The starting design is a 78-residue minibinder that lays its first strand alongside a strand of its target, a peptidase A2 domain-containing protein from Bacillales, and rests its third helix on a neighbouring hydrophobic patch. All structures and binding outcomes described here are computed, not measured.

Target sequence: MDIHYDGNLLTVELTVQYRSQSMKISDVIVDTGSSHTVFSPDVLEKIGVTYENGDPVYEAYGIGGTVPFYTKILDEIIIDSLRLERVEVDVGMLPKSHQGLLGLDILQANGFVVDLDKLELRLPESIS

Starting design: SFKIIVPKKYLEEILEKLKEYAKEQGLEDKVDEIMKVEYIGGRPVIIFNYEKLPESVLASRAFNPLILILKYLKEKNQ

Folding the sequences together gives this model.
């Protein structure tokens, strides 16, 4: 899949599904420094993801103090041709209104390739 | 592991930058375990094994090779 490069960050578009709703999220940072995949609460509220009693909660340290995050299981994440089912993600505010972070929990677990020559995010079997 | 493909003409300088970065993080003795280079179809592929990183480095987000490579490439395209 194509990567958007703005001169500082790499972003990708992916699709998420929760219960009966799905949407594309276009400003997802490819982040090899994050152990967890994260989405903005404002984005996921559009498909009915909200904090519910019993969802795991934690605090992440950031600029200006701690920011609360909760954990949700999304029914599906689609990244190019890869469909991931029952995916645990964190939900919390991101700096500069970014919509998400694609972290090592997905990038490393699935062996994703960041092709900086072609500006593509690729699966391992598609390297040529 | 995950992989980053870089332009061939910048591979050696990118590797030097990555080794300096690893040294700054106290990882000099683990460089060869953390990153390896293979050529696939004539293209240089840097393979990163985060399993070899100390937990303190992972937790601190101190090792982010993609950002370092992007900063280098940005400087070369100015």
């Amino acid at each position: 899949m194509d990567i958007h490069y703005d001169g500082n960050l790499l972003t990708v578009e992916l699709t998420v599904q929760y219960r009966s709703q799905s949407m594309k999220i276009s400003d997802v940072i490819v982040d090899t420094g994050s152990s967890h995949t994260v989405f903005s609460p404002d984005v996921l509220e559009k498909i009915g993801v909200t904090y519910e009693n019993g969802d795991p909660v934690y605090e992440a340290y950031g600029i200006g103090g701690t920011v609360p995050f909760y954990t949700k299981i999304l029914d599906e994440i689609i990244i190019d041709s890869l469909r991931l089912e029952r995916v645990e993600v964190d939900v919390g505010m991101l700096p500069k209104s970014h919509q998400g972070l694609l972290g090592l929990d997905i990038l490393q677990a699935n062996g994703f390739v960041v092709d900086l020559d072609k500006l593509e995010l690729r699966l391992p079997e598609s390297i040529s | 592991s995950f992989k980053i493909i870089v332009p061939k003409k910048y591979l050696e300088e990118i590797l030097e930058k990555l080794k300096e970065y690893a040294k700054e993080q106290g990882l000099e003795d683990k460089v060869d375990e953390i990153m390896k280079v293979e050529y696939i179809g004539g293209r240089p592929v840097i393979i990163f094994n985060y399993e070899k990183l100390p937990e303190s480095v992972l937790a601190s987000r101190a090792f982010n090779p993609l950002i370092l490579i992007l900063k280098y490439l940005k400087e070369k395209n100015q």

In the binder's first strand, Lys3 and Ile5 form backbone hydrogen bonds with target Phe112, Val114 and Leu116, while Phe2 lies against target Thr32, Leu104 and Gln108. From the helix, binder Leu66 nestles among target Leu10, Val30, Thr32 and Leu116. Binder loop residues Tyr50, Arg61 and Asn64 meet the target loop running from Asp31 to Ser34, and binder Arg43 forms salt bridges with target Asp115 and Asp117. Each step mutates the working design, the best binder so far.

Step 1 changes Lys3 to Leu, Arg61 to Ser, Pro65 to Ser and Leu66 to Trp, and the variant is predicted to bind far worse. Neither serine holds a steady contact, and Trp66 keeps only target Leu116 from the patch that leucine occupied. The indole may be too large for this site, although its effect is not isolated. The mutations are discarded.

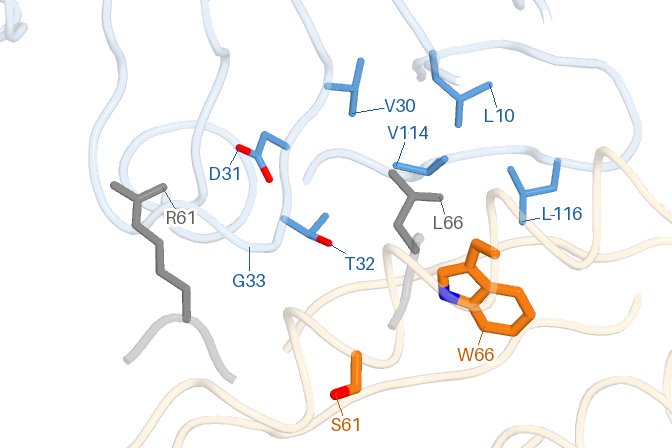
Leu66 to Trp and Arg61 to Ser, with old side chains in gray, new ones in orange and target residues, including Leu10, Thr32 and Leu116, in blue. In every panel, a dashed line is a polar contact in that particular model; the text counts only contacts that most of the models share.

Step 2 pairs Ile5 to Met with Tyr50 to Phe, and predicted binding is essentially unchanged. Met5 preserves the strand pairing but gives up contact with target Val113. Phe50 lacks the hydroxyl that bonded to the backbone of target Thr32, yet stays against target Leu104, which suggests that bond is dispensable. Neither mutation is kept.

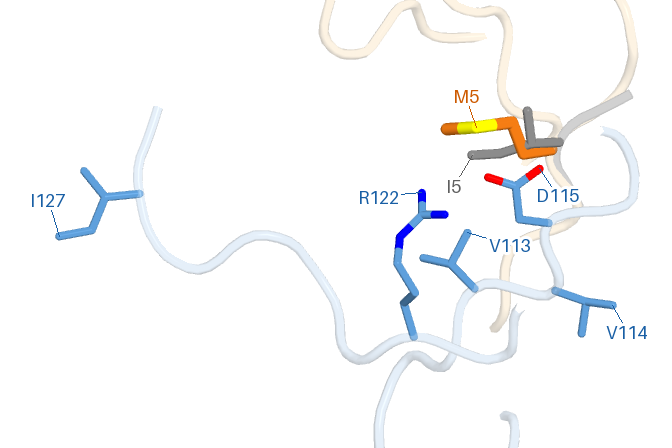
Ile5 to Met beside target Val113, Val114 and Asp115.

In step 3, Lys3 to Val with Arg43 to His is predicted to be neutral. Valine, a good strand former, retains the backbone bonds and the contact with target Val113. His43 loses the salt bridges to target Asp115 and Asp117, but also removes a positive charge from beside target Lys118 and Arg122, so the two effects may offset each other. The working design stays as it is.

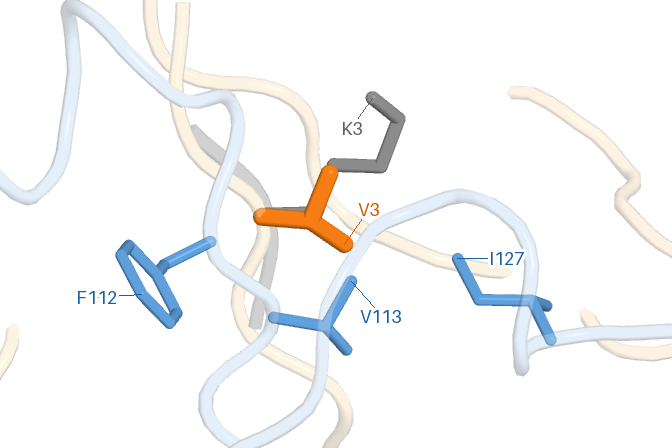
Lys3 to Val next to target Phe112 and Val113.

Step 4 introduces Ile4 to Trp, Tyr50 to Asn, Arg61 to Tyr and Leu70 to Ile, and predicted binding is greatly reduced. Trp4 meets target Val114 instead of Leu116, Asn50 only grazes target Leu104, and Tyr61 loses target Ser34. Ile70 keeps the partners that leucine had. A looser hold by the binder's loops may contribute, and the set is dropped.

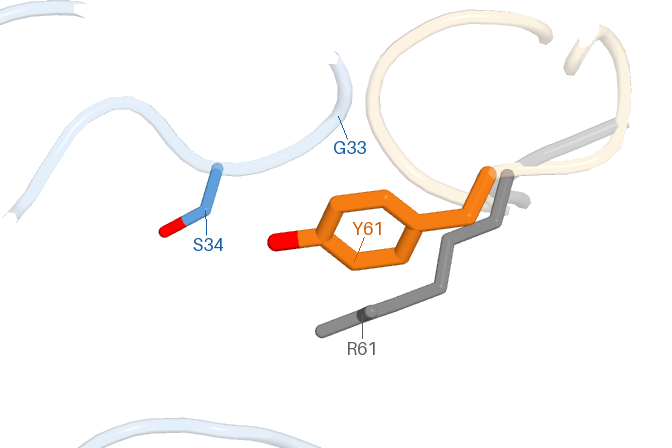
Arg61 to Tyr near target Gly33 and Ser34, with the old binder laid onto the new pose.

Step 5, Ile5 to Trp alone, is predicted to be strongly deleterious. The backbone bonds survive, but the side chain leaves target Val113. Elsewhere, binder Ile40 loses target Ile127 and binder Leu70 loses target Leu116. Since methionine gave up the same Val113 contact in a neutral variant, the likelier problem is a bulky, rigid ring disturbing the surrounding fit. Ile5 is retained.

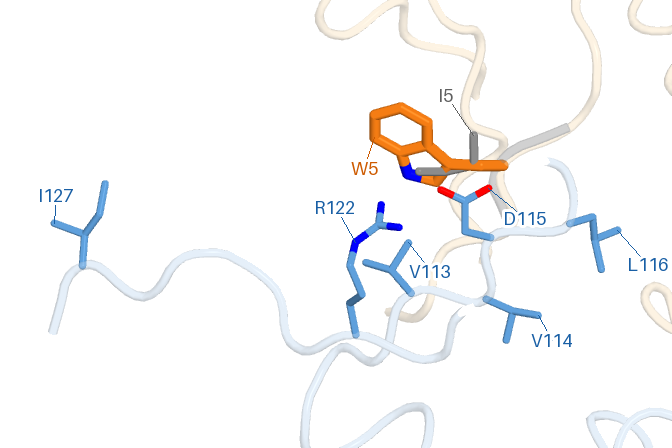
Ile5 to Trp among target Val113, Asp115, Arg122 and Ile127.

Step 6 combines Lys3 to Tyr, Ile4 to Leu, Ile40 to Asn and Asn64 to Ser, which together are predicted to diminish binding sharply. Tyr3 and Leu4 add contacts with target Gly111 and Val114, respectively. However, Asn40 lets go of target Ile127, and the shorter Ser64 no longer hydrogen-bonds to target Asp31 and Thr32. These losses plausibly outweigh the added packing, and nothing is carried forward.

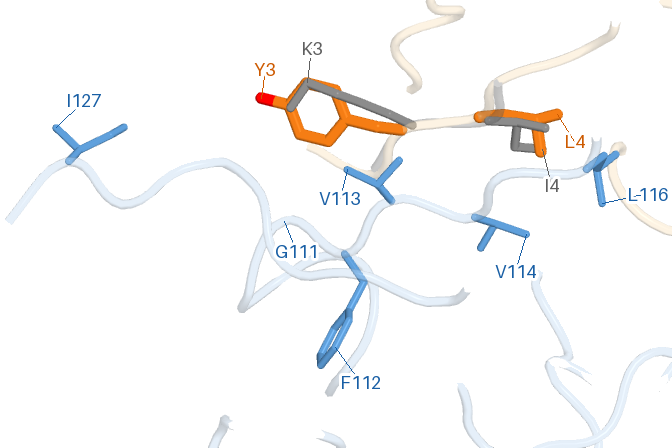
Lys3 to Tyr and Ile4 to Leu along target Gly111, Val113, Val114 and Leu116.

With Leu66 to Arg alone, in step 7, the design is predicted to bind far worse. Arg66 touches target Leu10 and hydrogen-bonds to target Thr32, but abandons target Val30 and Leu116, and binder Lys3 and Tyr50 lose hydrogen bonds as well. A charged group is costly to bury among aliphatic side chains, which probably explains the result. Leucine stays.

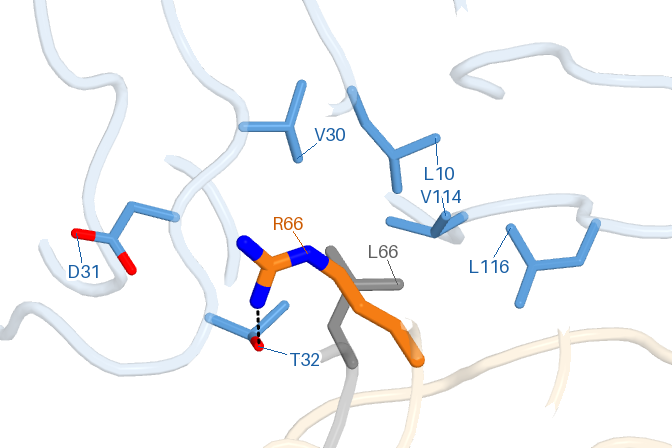
Leu66 to Arg with target Leu10, Val30, Thr32 and Leu116.

Step 8 changes Phe2 to Ile, Lys3 to Arg, Leu66 to Lys and Ile69 to Pro, and predicted binding is much reduced. The binder shifts on the target: Lys66 leaves the hydrophobic patch for target Asn8, and Pro69 loses target Leu116. A charge at position 66 and a proline within the helix are both plausible causes. The variant is set aside.

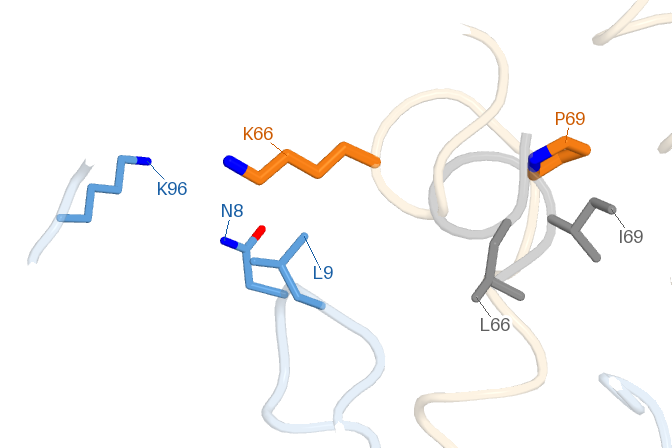
Leu66 to Lys and Ile69 to Pro near target Asn8, Leu9 and Lys96, with the old binder laid onto the new pose.

In step 9, the combination of Ile5 to Val, Val6 to Met, Arg43 to Glu and Leu66 to Trp is predicted to be highly deleterious. The binder cannot be placed reliably on the target, so contacts offer no explanation. On chemical grounds, Glu43 could repel target Asp115 and Asp117, and Trp66 could crowd its site. None of these is adopted.

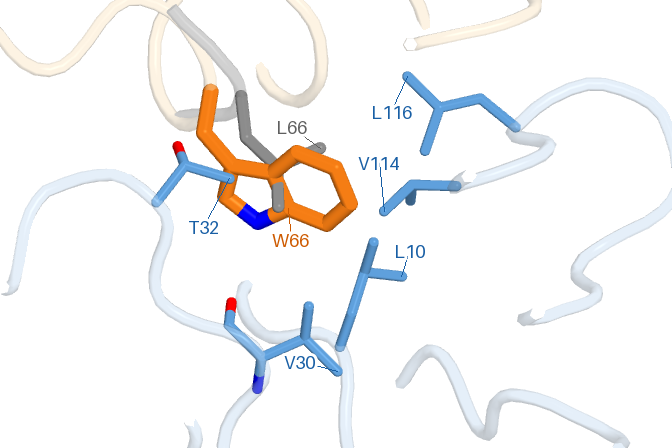
Leu66 to Trp with target Leu10, Val30, Thr32, Val114 and Leu116.

Step 10 makes the single mutation Leu66 to Tyr, which is predicted to diminish binding. Tyr66 stays on the patch, reaches target Val114 and hydrogen-bonds to the backbone of target Leu10, but loses target Val30. Binder Lys3, Tyr50 and Arg61 also give up hydrogen bonds. The ring seems better tolerated than arginine's charge, but apparently fits at the expense of other contacts. The working design keeps Leu66.

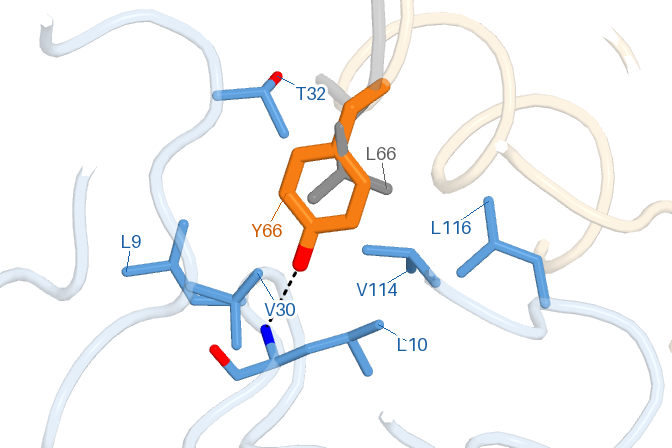
Leu66 to Tyr beside target Leu10, Thr32, Val114 and Leu116.

Step 11 brings together Ser1 to Thr, Phe2 to Met, Lys3 to Leu and Ile4 to Leu, and the result is predicted to bind much worse. Met2 touches only target Thr32, losing the ring's contacts with target Leu104 and Gln108, but the strand pairing is intact and Leu4 adds target Val114. These modest changes do not account for so large a drop. The set is discarded.

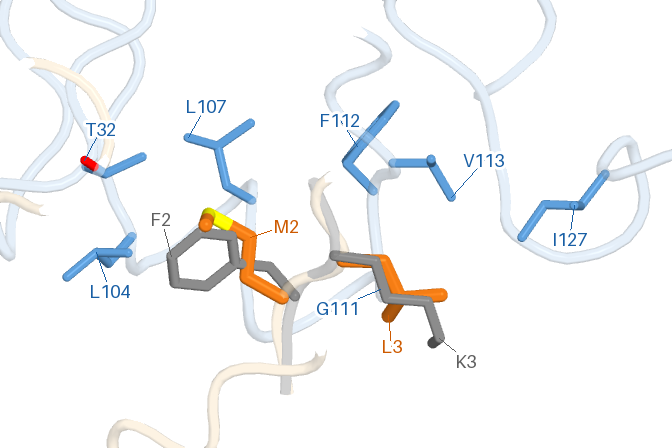
Lys3 to Leu and Phe2 to Met near target Thr32, Leu104, Leu107 and Val113.

In step 12, Ser1 to His with Arg61 to Tyr is predicted to be deleterious. His1 remains at the fringe of the interface, and Tyr61 lies against target Gly33 and Ser34 without arginine's hydrogen bond. Binder Phe2 also trades target Leu104 for Leu107 and Val114. It is unclear which change matters, and neither mutation is retained.

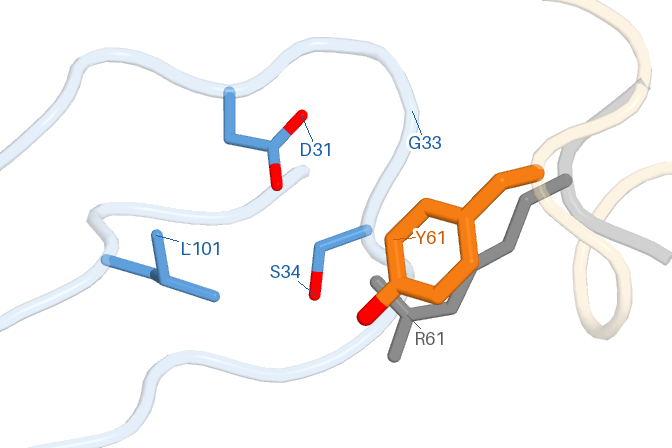
Arg61 to Tyr by target Asp31, Gly33 and Ser34.

Step 13, Phe2 to Met alone, is predicted to boost binding. Met2 keeps target Thr32 and Leu104 and exchanges the target's polar Gln108 for Leu107. The gain comes despite lost backbone hydrogen bonds from binder Lys3 to target Phe112 and from binder Tyr50 to target Gln108. A flexible hydrophobic chain may settle better against these leucines, a fit it does not achieve alongside the other mutations of step 11. Met2 enters the working design.

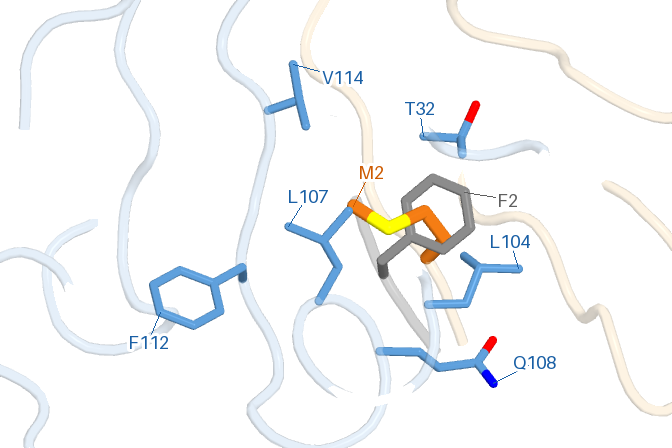
Phe2 to Met among target Thr32, Leu104, Leu107 and Gln108.

Step 14 adds Lys3 to Val and Lys74 to Phe, and predicted binding is reduced. Val3 makes the same contacts as lysine. Phe74, near the end of the third helix, gains target Tyr5 but cannot form lysine's hydrogen bonds to target Gly7 and Asn8. Because Val3 appeared in a neutral variant in step 3, position 74 is the likelier cause. Both lysines stay.

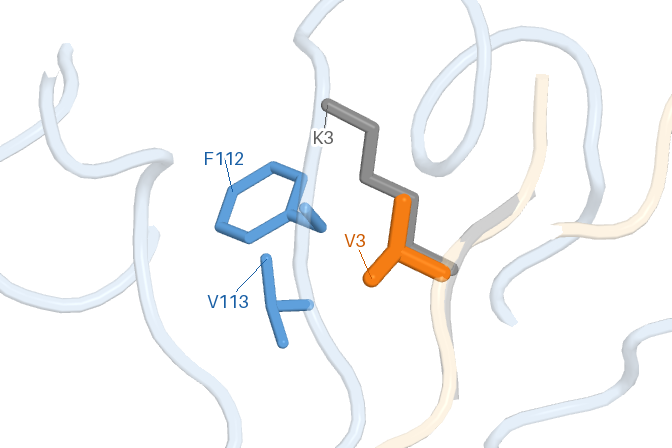
Lys3 to Val alongside target Phe112 and Val113.

With Tyr50 to Phe and Ala59 to Glu, in step 15, the design is predicted to bind better. Phe50 replaces the hydroxyl's bond to target Thr32 with packing, keeps target Leu104, and engages target Gln108 through packing and a backbone hydrogen bond. Binder Glu51 also bonds to that glutamine, and binder Lys3 regains target Phe112. Glu59 has no stable partner, so the contacts point to Phe50, but that mutation was part of a neutral pair in step 2 and cannot take sole credit. Both are carried forward.

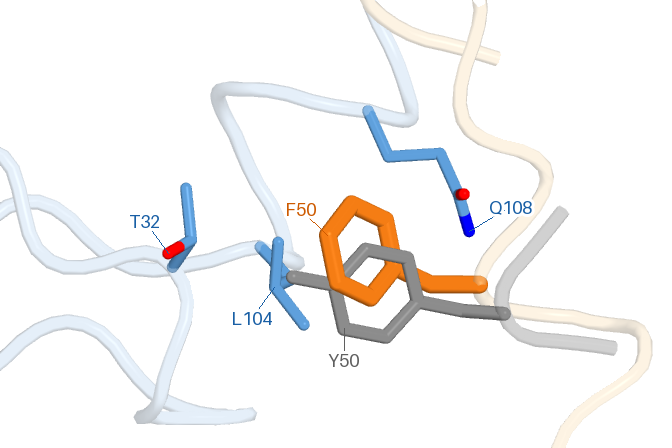
Tyr50 to Phe with target Thr32, Leu104 and Gln108.

Step 16 changes Arg43 to Leu, Phe48 to Tyr, Leu58 to Phe and Arg61 to Ser, and the variant is predicted to bind worse. Phe58 gains packing against target Gly33, Ser35 and Leu104. Against this, the arginines' salt bridges to target Asp115, Asp117 and Asp31 disappear, and binder Phe50 loses target Thr32 and its bond to target Gln108. No single loss can be blamed, and the working design is unaltered.

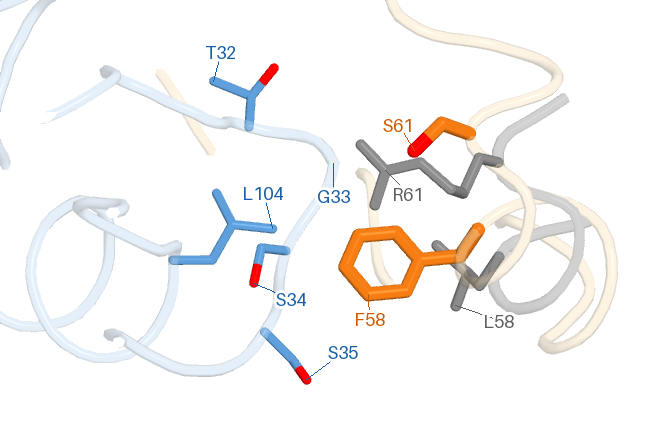
Leu58 to Phe and Arg61 to Ser near target Gly33, Ser35 and Leu104, with the old binder laid onto the new pose.

In step 17, Ser1 to Thr, Lys3 to Phe, Leu58 to His and Pro65 to Tyr are together predicted to diminish binding greatly. The binder changes position, His58 and Tyr65 make no lasting contact, and binder Phe50 parts from target Gln108. Pro65 had rested on target Thr32 and may help set the start of the third helix, which would also fit step 1. The mutations are dropped.

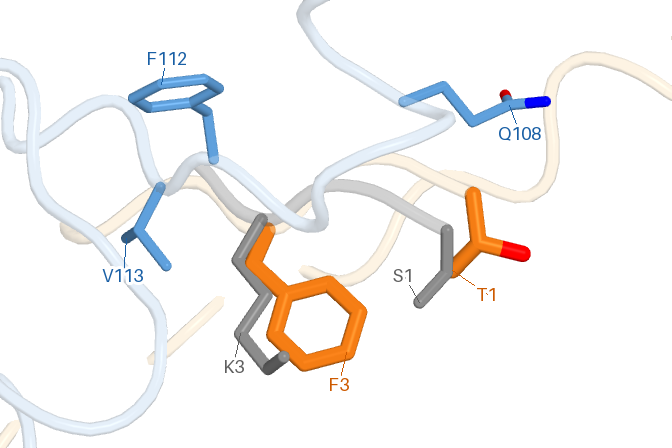
Lys3 to Phe and Ser1 to Thr beside target Gln108, Phe112 and Val113.

Step 18 introduces Glu51 to Asp, Arg61 to Gly, Asn64 to Asp and Ile67 to Ala, and predicted binding is improved. Asp51 keeps the bond to target Gln108, and Ala67 is peripheral. Gly61 gives up the salt bridge to target Asp31, and Asp64 brings a like charge near that residue while still bonding to target Thr32 and Gly33. In return, binder Leu58 settles against target Ser35, and binder Glu59 hydrogen-bonds to target Ser35 and His36. Smaller side chains may let the second helix approach this loop. All four mutations join the working design.

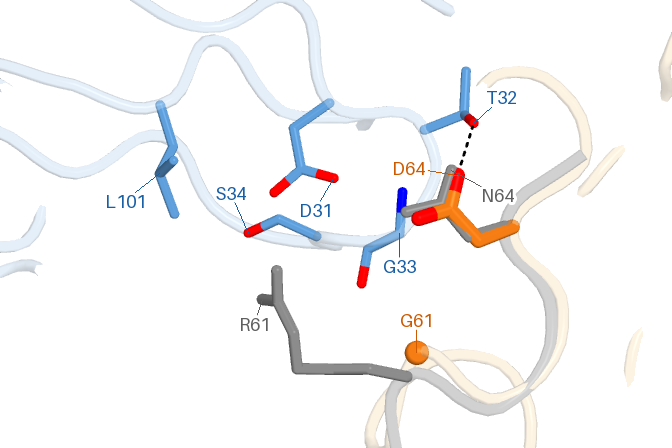
Asn64 to Asp and Arg61 to Gly by target Asp31, Thr32, Gly33 and Ser34.

Step 19, Lys3 to Tyr with Asp51 to Asn, leaves predicted binding about the same. Tyr3 keeps the strand pairing and adds target Gly111, while Asn51 preserves the hydrogen bond to target Gln108, which apparently needs no charge. Neither is adopted.

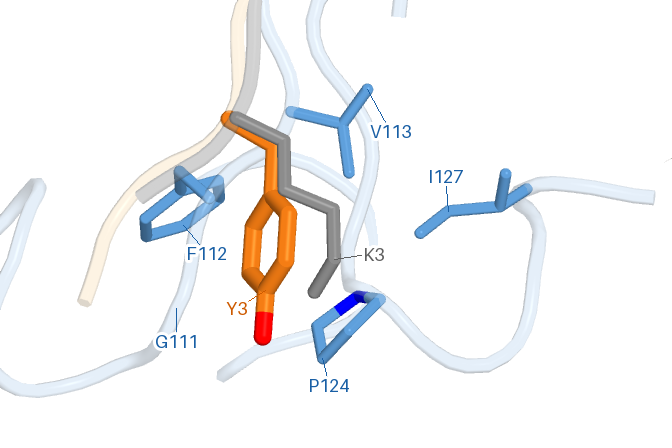
Lys3 to Tyr near target Gly111, Phe112 and Val113.

The best design overall is that of step 18, carrying Phe2 to Met, Tyr50 to Phe, Glu51 to Asp, Ala59 to Glu, Arg61 to Gly, Asn64 to Asp and Ile67 to Ala. It is predicted to bind far better than the starting design, and its interface is modelled with confidence.

Final design: SMKIIVPKKYLEEILEKLKEYAKEQGLEDKVDEIMKVEYIGGRPVIIFNFDKLPESVLESGAFDPLALILKYLKEKNQ

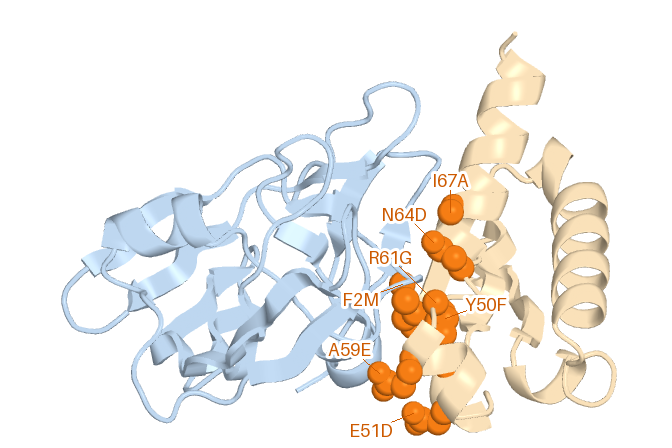
The final complex, with the target in pale blue, the binder in pale orange and side chains that differ from the start as orange spheres.

Against this target, the predictions favor a binder strand paired with target Phe112 to Leu116, supported by moderately sized hydrophobic side chains. Single mutations give the clearest preferences: leucine over arginine or tyrosine at binder position 66, isoleucine over tryptophan at 5, and methionine over phenylalanine at 2. Binder position 3 appears to work mainly through its backbone and accepts lysine, valine or tyrosine.

With less certainty, because the mutations came in groups, the predictions favor phenylalanine at binder position 50, a hydrogen-bonding partner for target Gln108 at 51, and Glu59, Gly61 and Asp64 along the target loop from Asp31 to His36. They also support keeping binder Pro65 and Lys74. They disfavor charge or large rings at position 66, great bulk at position 5 and, tentatively, a proline in the middle of the third helix.